Editing a minibinder against a predicted Bacteroidota exonuclease

The binder covered a mixed surface on a predicted 3'-5' exonuclease PolB-like domain-containing protein from Bacteroidota. Helices and loops there presented aromatic side chains among acidic and basic ones.

Target sequence: MLNKVNVEKILFLDIETVPQTYSYEDLDEDSAYHFGNKTKFFWQNKTKLMEVNGEEVEVEMSPEDVYDRAGIYAEFGKVVCISCGFVKNTATGKQIRMKSFDHEDEETLLRQFSDMLMEHFSSPYHLLCGHNAKEFDFPFIARRMLILGIPLPAPLDIAGKKPWEVNHLDTMELWKFGDYKHYTTLALLCHIFGIPTPKDDISGADVARVFYEEGDIARISRYCEKDVVALIQLFLKMKGDALVEEGDIHFSRK

Starting binder, 66 residues: SMFDELLEELKRGEDNFEGVYAEILFGTRRGDDSVNDFISRLSPDERKRLSDFLKSNGSLFYSLFE

The two are predicted to dock like this:
């Protein structure tokens, strides 16, 4: 299967998301109600331990206790970065070419991404690729576009489809061989294949803080780009190709 | 993570599968081993019930529990 895929027709991507507001208490009343309802399987009729005056006591959980998960839902989160990359065969070898969409305004970000997608990656022969992206990234982007009234570009015209009905590529799915019973992170696969995993002092858990408290969108996109480079290198290794050297990885930054 | 609490619910026969799905998805964003640790602690019956739920609801994660 991978031997027959034209790697130059694949757009590789990863996204970063955050909750709509930094804190649960900043939600308007209706949004707070709906978030609590959506997540009641996490908090309703459950307790947590808290230290009060040096003693552990049980207190009831509330929706606030699980609000850090809000960014997994398109209804309660938003996209703050889409990092994209593709492989170009040149006379001197393969290159990876990177571009991130990281505008502070989500609608602007998504319209810019949609324009790029429609201009460069929307033919019947083009595919999107991500790690776990058929489950998360692709539907999240599409749902955010619908919410914001942005027409879905053809590659994301996947409304109503199950993930296995989507024709795009997913490296987590591609790594599954029959009865593979473990979730395999991108980081683990990169380690196994000897793909450099660029060090970064933030993780996915830090993205909301960096976005809301620091306002450092560029730091988020630099982190996200590292994951896309790793994703592309993983795909090349699974295809049986050599890794692209660091000097042949090019970033389009404004 | 909330996997310890979710596991205890499953063992009591309280099939909080929506909670399990959401925590798996959240865990994949963290990129750690919490999801695999959870998977390793399930009985065959719990894995089958979870797999059936995930498949019927259109999640690719169903295959992690087959």
């Amino acid at each position: 299967m991978l031997n027959k895929v034209n790697v130059e027709k694949i757009l590789f991507l990863d996204i970063e998301t955050v909750p709509q507001t930094y804190s649960y208490e900043d939600l308007d009343e209706d949004s707070a109600y709906h978030f609590g309802n959506k997540t009641k399987f996490f908090w309703q009729n459950k307790t947590k331990l808290m230290e009060v005056n040096g003693e552990e006591v049980e207190v009831e959980m509330s929706p606030e206790d699980v609000y850090d998960r809000a960014g997994i839902y398109a209804e309660f989160g938003k996209v703050v970065c889409i990092s994209c990359g593709f492989v170009k065969n040149t006379a001197t070898g393969k290159q990876i070419r990177m571009k991130s969409f990281d505008h502070e305004d989500e609608e602007t970000l998504l319209r810019q991404f949609s324009d790029m997608l429609m201009e460069h990656f929307s033919s019947p022969y083009h595919l999107l690729c991500g790690h776990n992206a058929k489950e998360f990234d692709f539907p999240f982007i599409a749902r955010r576009m619908l919410i914001l009234g942005i027409p879905l570009p053809a590659p994301l015209d996947i409304a109503g489809k199950k993930p296995w009905e989507v024709n795009h590529l997913d490296t987590m799915e591609l790594w599954k061989f029959g009865d593979y019973k473990h979730y395999t992170t991108l980081a683990l696969l990169c380690h196994i294949f000897g793909i450099p995993t660029p060090k970064d002092d933030i993780s996915g858990a830090d993205v909301a803080r960096v976005f809301y408290e620091e306002g450092d969108i560029a730091r988020i996109s630099r982190y996200c780009e590292k994951d896309v480079v790793a994703l592309i290198q993983l795909f090349l290794k699974m295809k049986g190709d050599a890794l692209v050297e660091e000097g042949d990885i090019h970033f389009s930054r404004k | 993570s909330m996997f310890d609490e979710l596991l205890e619910e499953l063992k009591r026969g309280e099939d909080n599968f929506e909670g399990v799905y959401a925590e798996i998805l959240f865990g994949t964003r963290r990129g750690d081993d919490s999801v695999n640790d959870f998977i390793s602690r399930l009985s065959p019956d719990e894995r089958k019930r979870l797999s059936d739920f995930l498949k019927s609801n259109g999640s690719l994660f169903y295959s992690l529990f087959e």

All structures and outcomes were computed, with each effect judged from a model's rating of the interface rather than from experiment. Each mutant was made from, and compared with, the best design so far, called the working design.

1. The first mutant combined E18D, A22R and N36K. Binder E18 and A22 had rested on target F41, A22 also on F42, and N36 had hydrogen-bonded to the backbone of target Y183. Predicted affinity was far lower, and the model could not place the binder reliably. Arginine may have been too bulky for alanine's spot, though no edit was isolated.

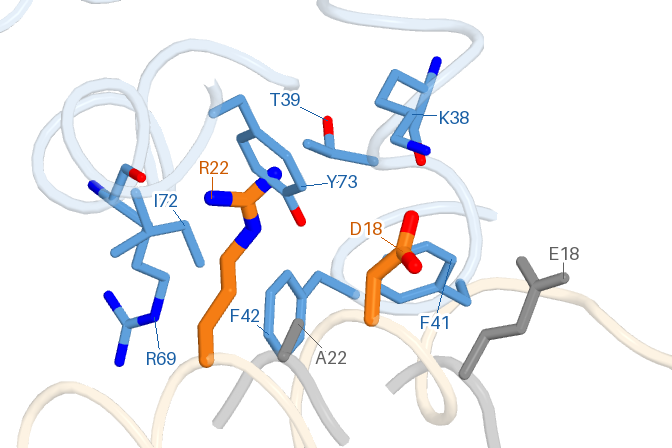
A22R and E18D overlaid on the earlier pose near target F41 and F42, with old side chains gray, new ones orange and target residues blue. Throughout, dashed lines are the polar contacts of just the one model drawn; the text counts only contacts that most of the models share.

2. Next came E9L, L25W and E66P. Binder E9 had formed a salt bridge with target K46, L25 had lain against target I72 and F136, and E66 had made a backbone hydrogen bond to target K181. Computed binding went down sharply, leaving no dependable pose. Tryptophan may have overfilled the leucine site, and proline lacks a backbone NH to donate.

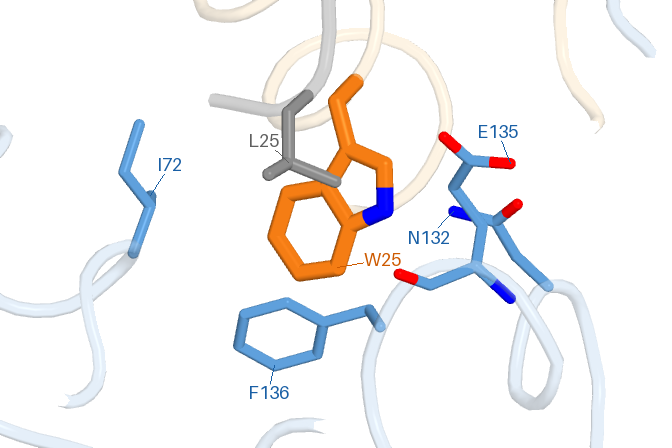
L25W superimposed on the earlier pose beside target I72 and F136.

3. F26Y, Y62F and L64N changed binder residues that had touched, respectively, target D68, R69 and I72; W164; and H182 and Y183. The prediction was about level, so the working design stayed. Y26 kept its packing and added a hydrogen bond to target D68, while F62 and N64 made little contact. Gains and losses may have cancelled.

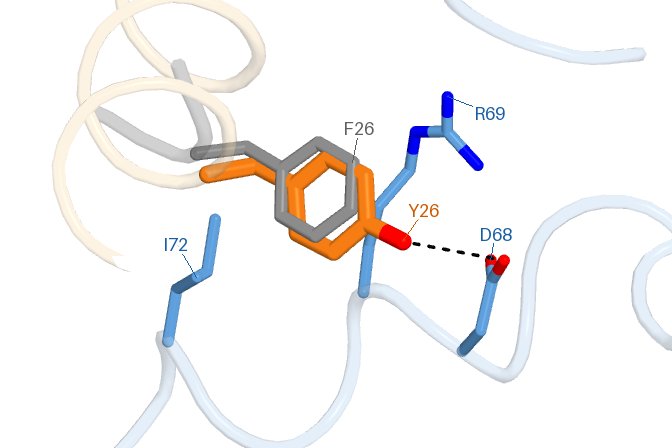
F26Y with target D68, R69 and I72.

4. R49K and F65L altered binder residues with no lasting target contact. This mutant came out ahead in the prediction and became the working design. Neither new side chain held on to the target either, so contacts did not explain the gain.

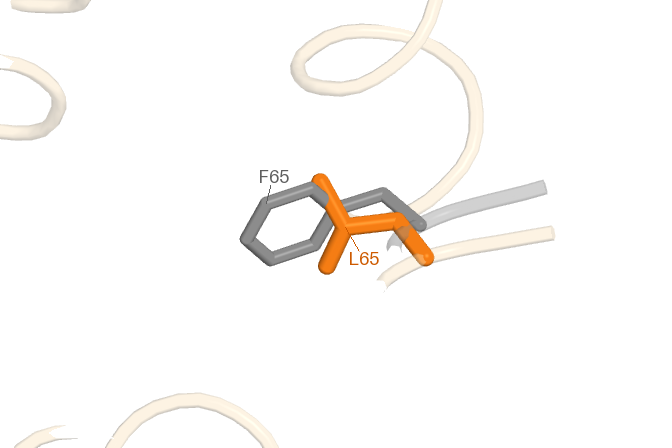
F65L, with no target residue near enough to draw.

5. In the mutant with E14K, G19Y and D45S, only binder G19 had been at the interface, grazing target F41 and F42. Computed binding was essentially unchanged, and the edits were not kept. Y19 packed against target T39, F41 and F42, but binder E9 lost its salt bridge and N16 its hydrogen bond to the target F41 backbone, perhaps an even trade.

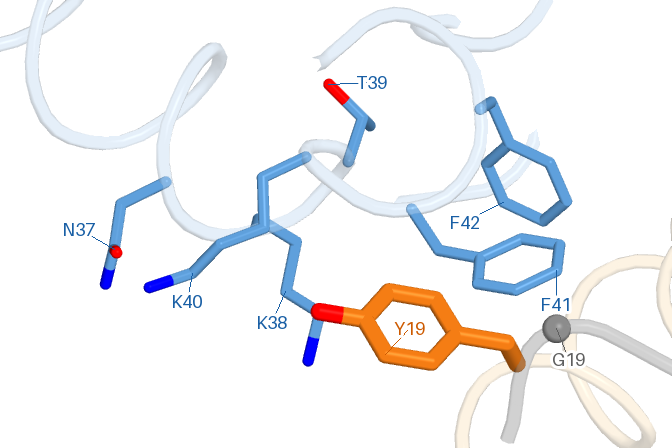
G19Y beside target T39, F41 and F42.

6. E5S, E9R and Y21L replaced the binder glutamates that had met target K46 and the tyrosine that had hydrogen-bonded to target E135. The mutant was much less likely to bind, by the model, and had no trustworthy pose. Leucine could not supply tyrosine's hydrogen bond, and arginine might have been repelled by target K46.

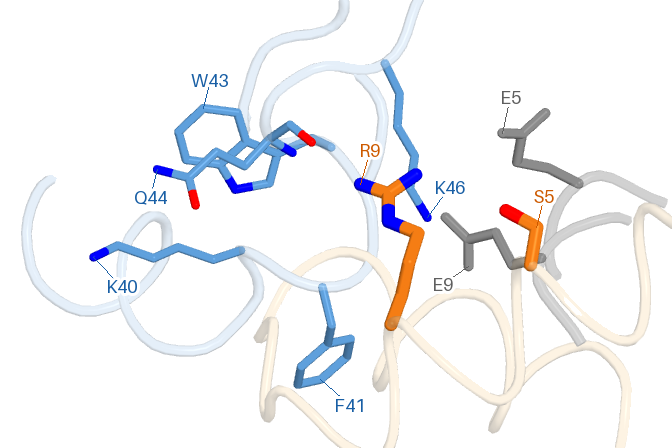
E9R and E5S overlaid on the earlier pose near target F41 and K46.

7. Y21D was paired with K55I. Binder Y21 had packed and hydrogen-bonded against target E135, while K55 had only brushed target W164. Predicted affinity was much lower, and the binder's placement was uncertain. Aspartate probably suited the site poorly, being short and carrying the same charge as target E135.

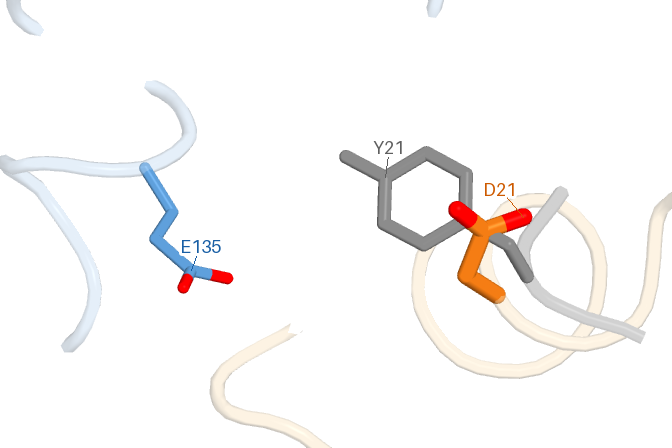
Y21D and target E135.

8. N16L and L64I changed binder N16, which had hydrogen-bonded to the target F41 backbone, and L64, which had leaned on target M172 and Y183. The mutant fell far behind in the prediction, with no reliable pose to inspect. Leucine may have suited the binder's loop poorly, or β-branched isoleucine its helix.

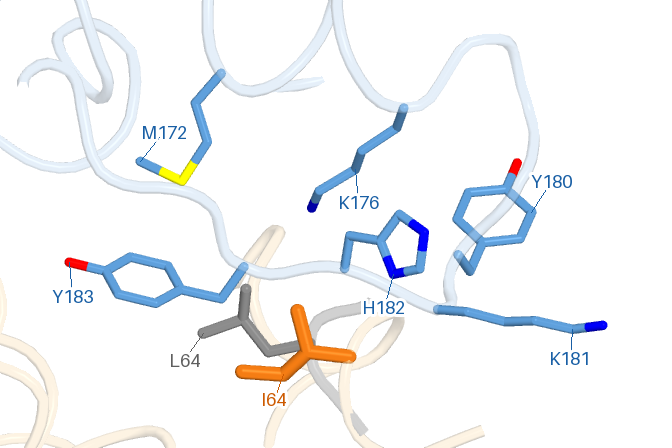
L64I near target M172, H182 and Y183.

9. R29Y, L64F and E66F introduced aromatic rings. Binder R29 had engaged the target's I15 backbone, E16 and F136; L64 had touched target M172 and Y183; and E66 had skimmed target D179 and K181. Computed binding went down. Y29 hydrogen-bonded to target T17, and both phenylalanines reached target Y180. These contacts may not have repaid the loss of arginine's salt bridge and hydrogen bond.

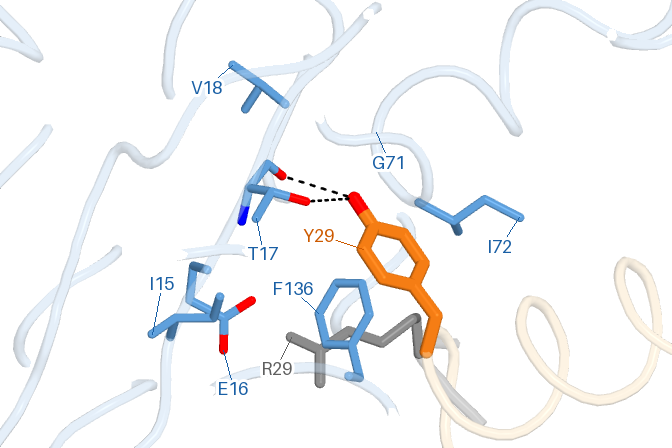
R29Y among target I15, E16, T17 and F136.

10. N16Y came with L60G. Binder N16 had bonded to the target F41 backbone, and L60 had covered target P163 and W164 while its backbone bonded to target E135 and K176. The mutant was expected to be a much weaker binder. Y16 merely packed against target F41, and G60 kept only the E135 bond. Glycine probably left a nonpolar patch uncovered and may have loosened the helix.

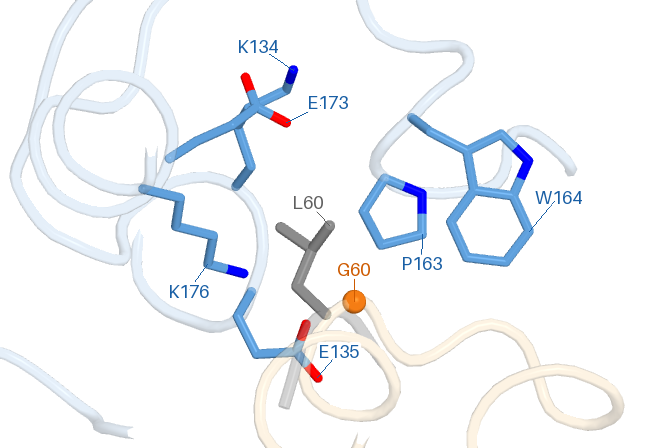
L60G near target E135, P163 and W164.

11. R30Q, F61Y and L65V followed. Of these binder residues, only F61 had made steady contact, with target N132, E135 and M172. Predicted affinity hardly moved, and the working design stood. Y61 kept that packing and hydrogen-bonded to target N132, while Q30 bonded to the target A205 backbone. The new bonds may only have offset the cost of shedding water.

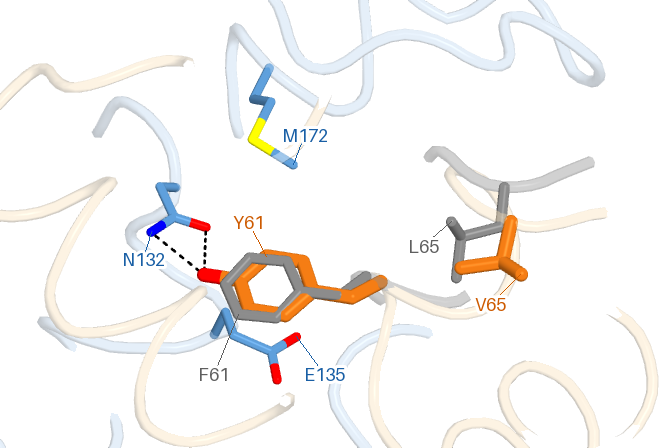
F61Y and L65V with target N132, E135 and M172.

12. F26K, T28F and N36V were tried together. Binder F26 had lain across target D68, R69 and I72, while T28 and N36 had met target Y183. Computed binding dropped steeply. F28 and V36 still touched Y183. K26 formed a salt bridge with target D68 but left I72 and sat near the positive R69, so lost packing and repulsion were plausible causes.

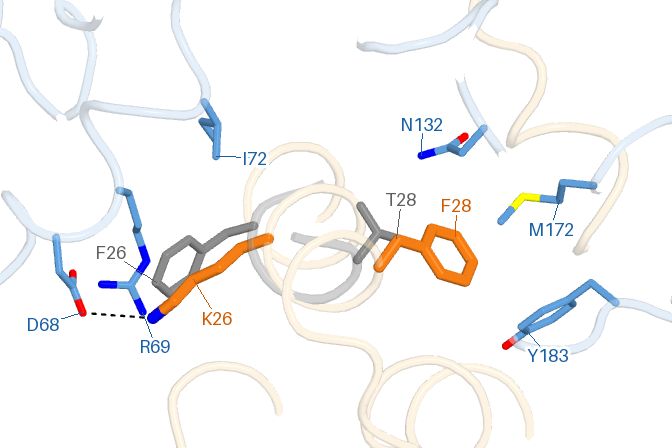
F26K and T28F with target D68, R69, I72, M172 and Y183.

13. N16R, L60I and F61W changed binder residues that had met, in order, the target's F41 backbone; P163 and W164; and N132, E135 and M172. The mutant was less likely to bind, by the model. R16 scarcely reached F41, and I60 lost leucine's packing. W61 hydrogen-bonded to target N132 and reached Y183, but binder L25 left target I72 and F136. The larger ring may have shifted the fit.

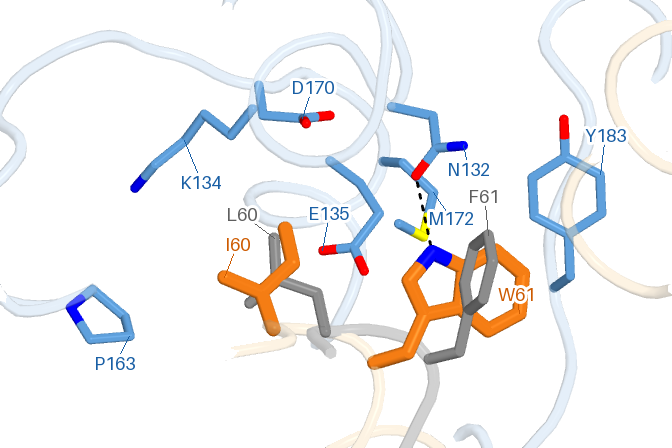
L60I and F61W near target N132, E135, P163 and Y183.

14. G19Y returned with G27S and I39L. Binder G19 had grazed target F41 and F42, G27 had made no steady contact, and I39 had brushed target K181. Predicted affinity was higher, and all three edits entered the working design. Y19 again packed against target T39, F41 and F42, with the same lost polar bonds as in mutant 5, while S27 and L39 had no lasting contact. Because mutant 5 had only drawn level, the accompanying edits probably mattered, perhaps through the binder's fold.

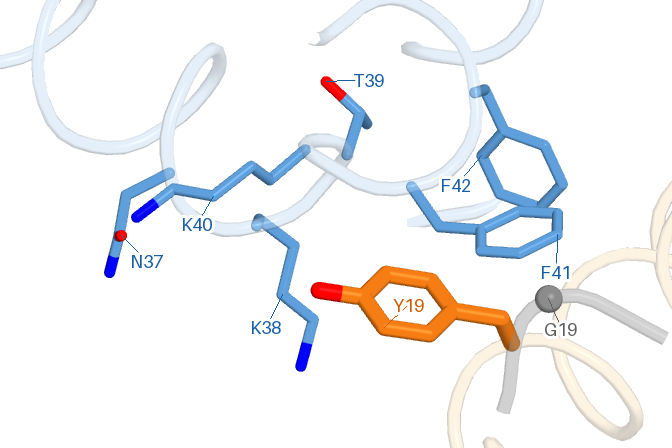
G19Y alongside target T39, F41 and F42.

15. Y21W, N36D and E66M altered binder residues that had hydrogen-bonded to target E135, Y183 and K181, respectively. The mutant came out far behind in the prediction. W21 kept the E135 bond, but M66 lost contact, D36 barely reached target Y183, and binder T28 and V35 also let go of that ring. Loosening around Y183 was a likely contributor.

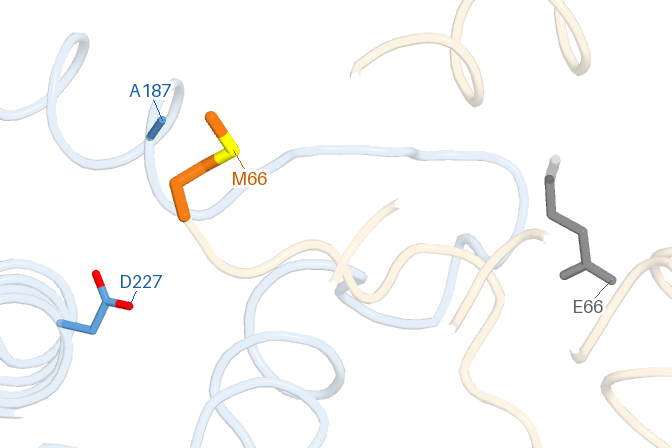
E66M near target A187 and D227, with the old binder overlaid on the new pose.

16. F26Q, R29Q and F61L replaced large binder side chains. F26 had touched target D68, R69 and I72; R29 the target's I15 backbone and F136; and F61 target N132 and E135. This mutant was expected to be a weaker binder. The replacements lost D68, I15 and N132, respectively, and binder L25 slipped off target I72 and F136. The smaller side chains probably filled the surface less well.

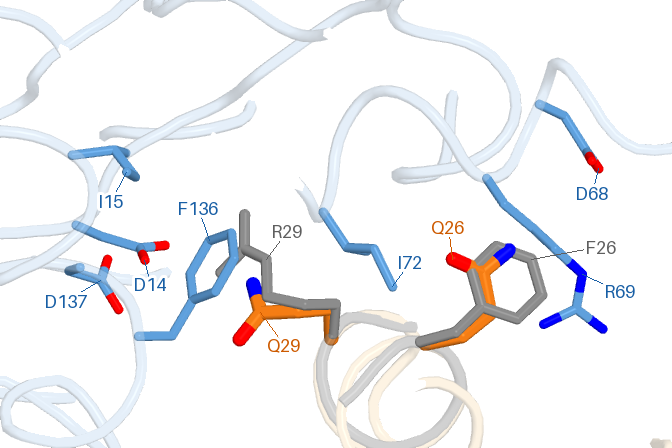
R29Q and F26Q near target I15, D68, R69, I72 and F136.

Mutant 14 was the best design overall, carrying G19Y, G27S, I39L, R49K and F65L. Its interface was modelled with confidence, and its predicted affinity was far higher than the starting binder's.

Final binder: SMFDELLEELKRGEDNFEYVYAEILFSTRRGDDSVNDFLSRLSPDERKKLSDFLKSNGSLFYSLLE

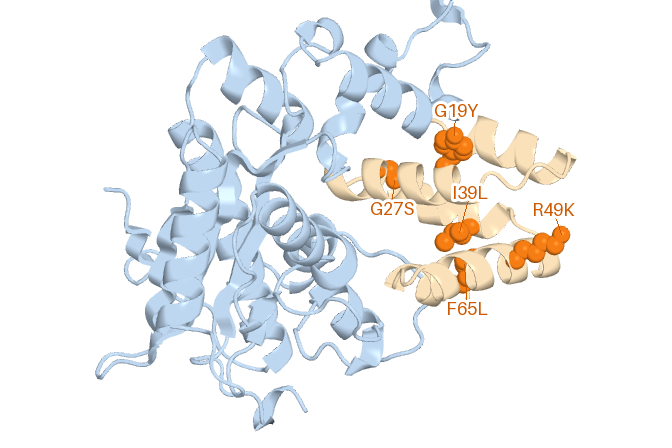
The final complex, with the target pale blue, the binder pale orange and side chains changed from the start as orange spheres.

The predictions favored covering the target's nonpolar patches with well-fitted side chains: binder Y19 and small A22 against target F41 and F42, L25 against I72 and F136, and L60 against P163. Positions 26 and 61 appeared to want phenylalanine or tyrosine, facing target I72 and N132, respectively. Among the binder's polar contacts, the predictions favored keeping Y21 toward target E135, R29 toward the I15 backbone, and N36 at Y183.

They disfavored acid near target E135, a positive charge at binder position 26, glycine or isoleucine at 60, and extra bulk at 22 or 25. Every mutant that changed binder N16 or E66 also fell behind. Since edits always came in groups, these single-position preferences remained inferences. Added hydrogen bonds did not reliably raise computed binding, whereas both predicted gains included conservative edits with no steady target contact.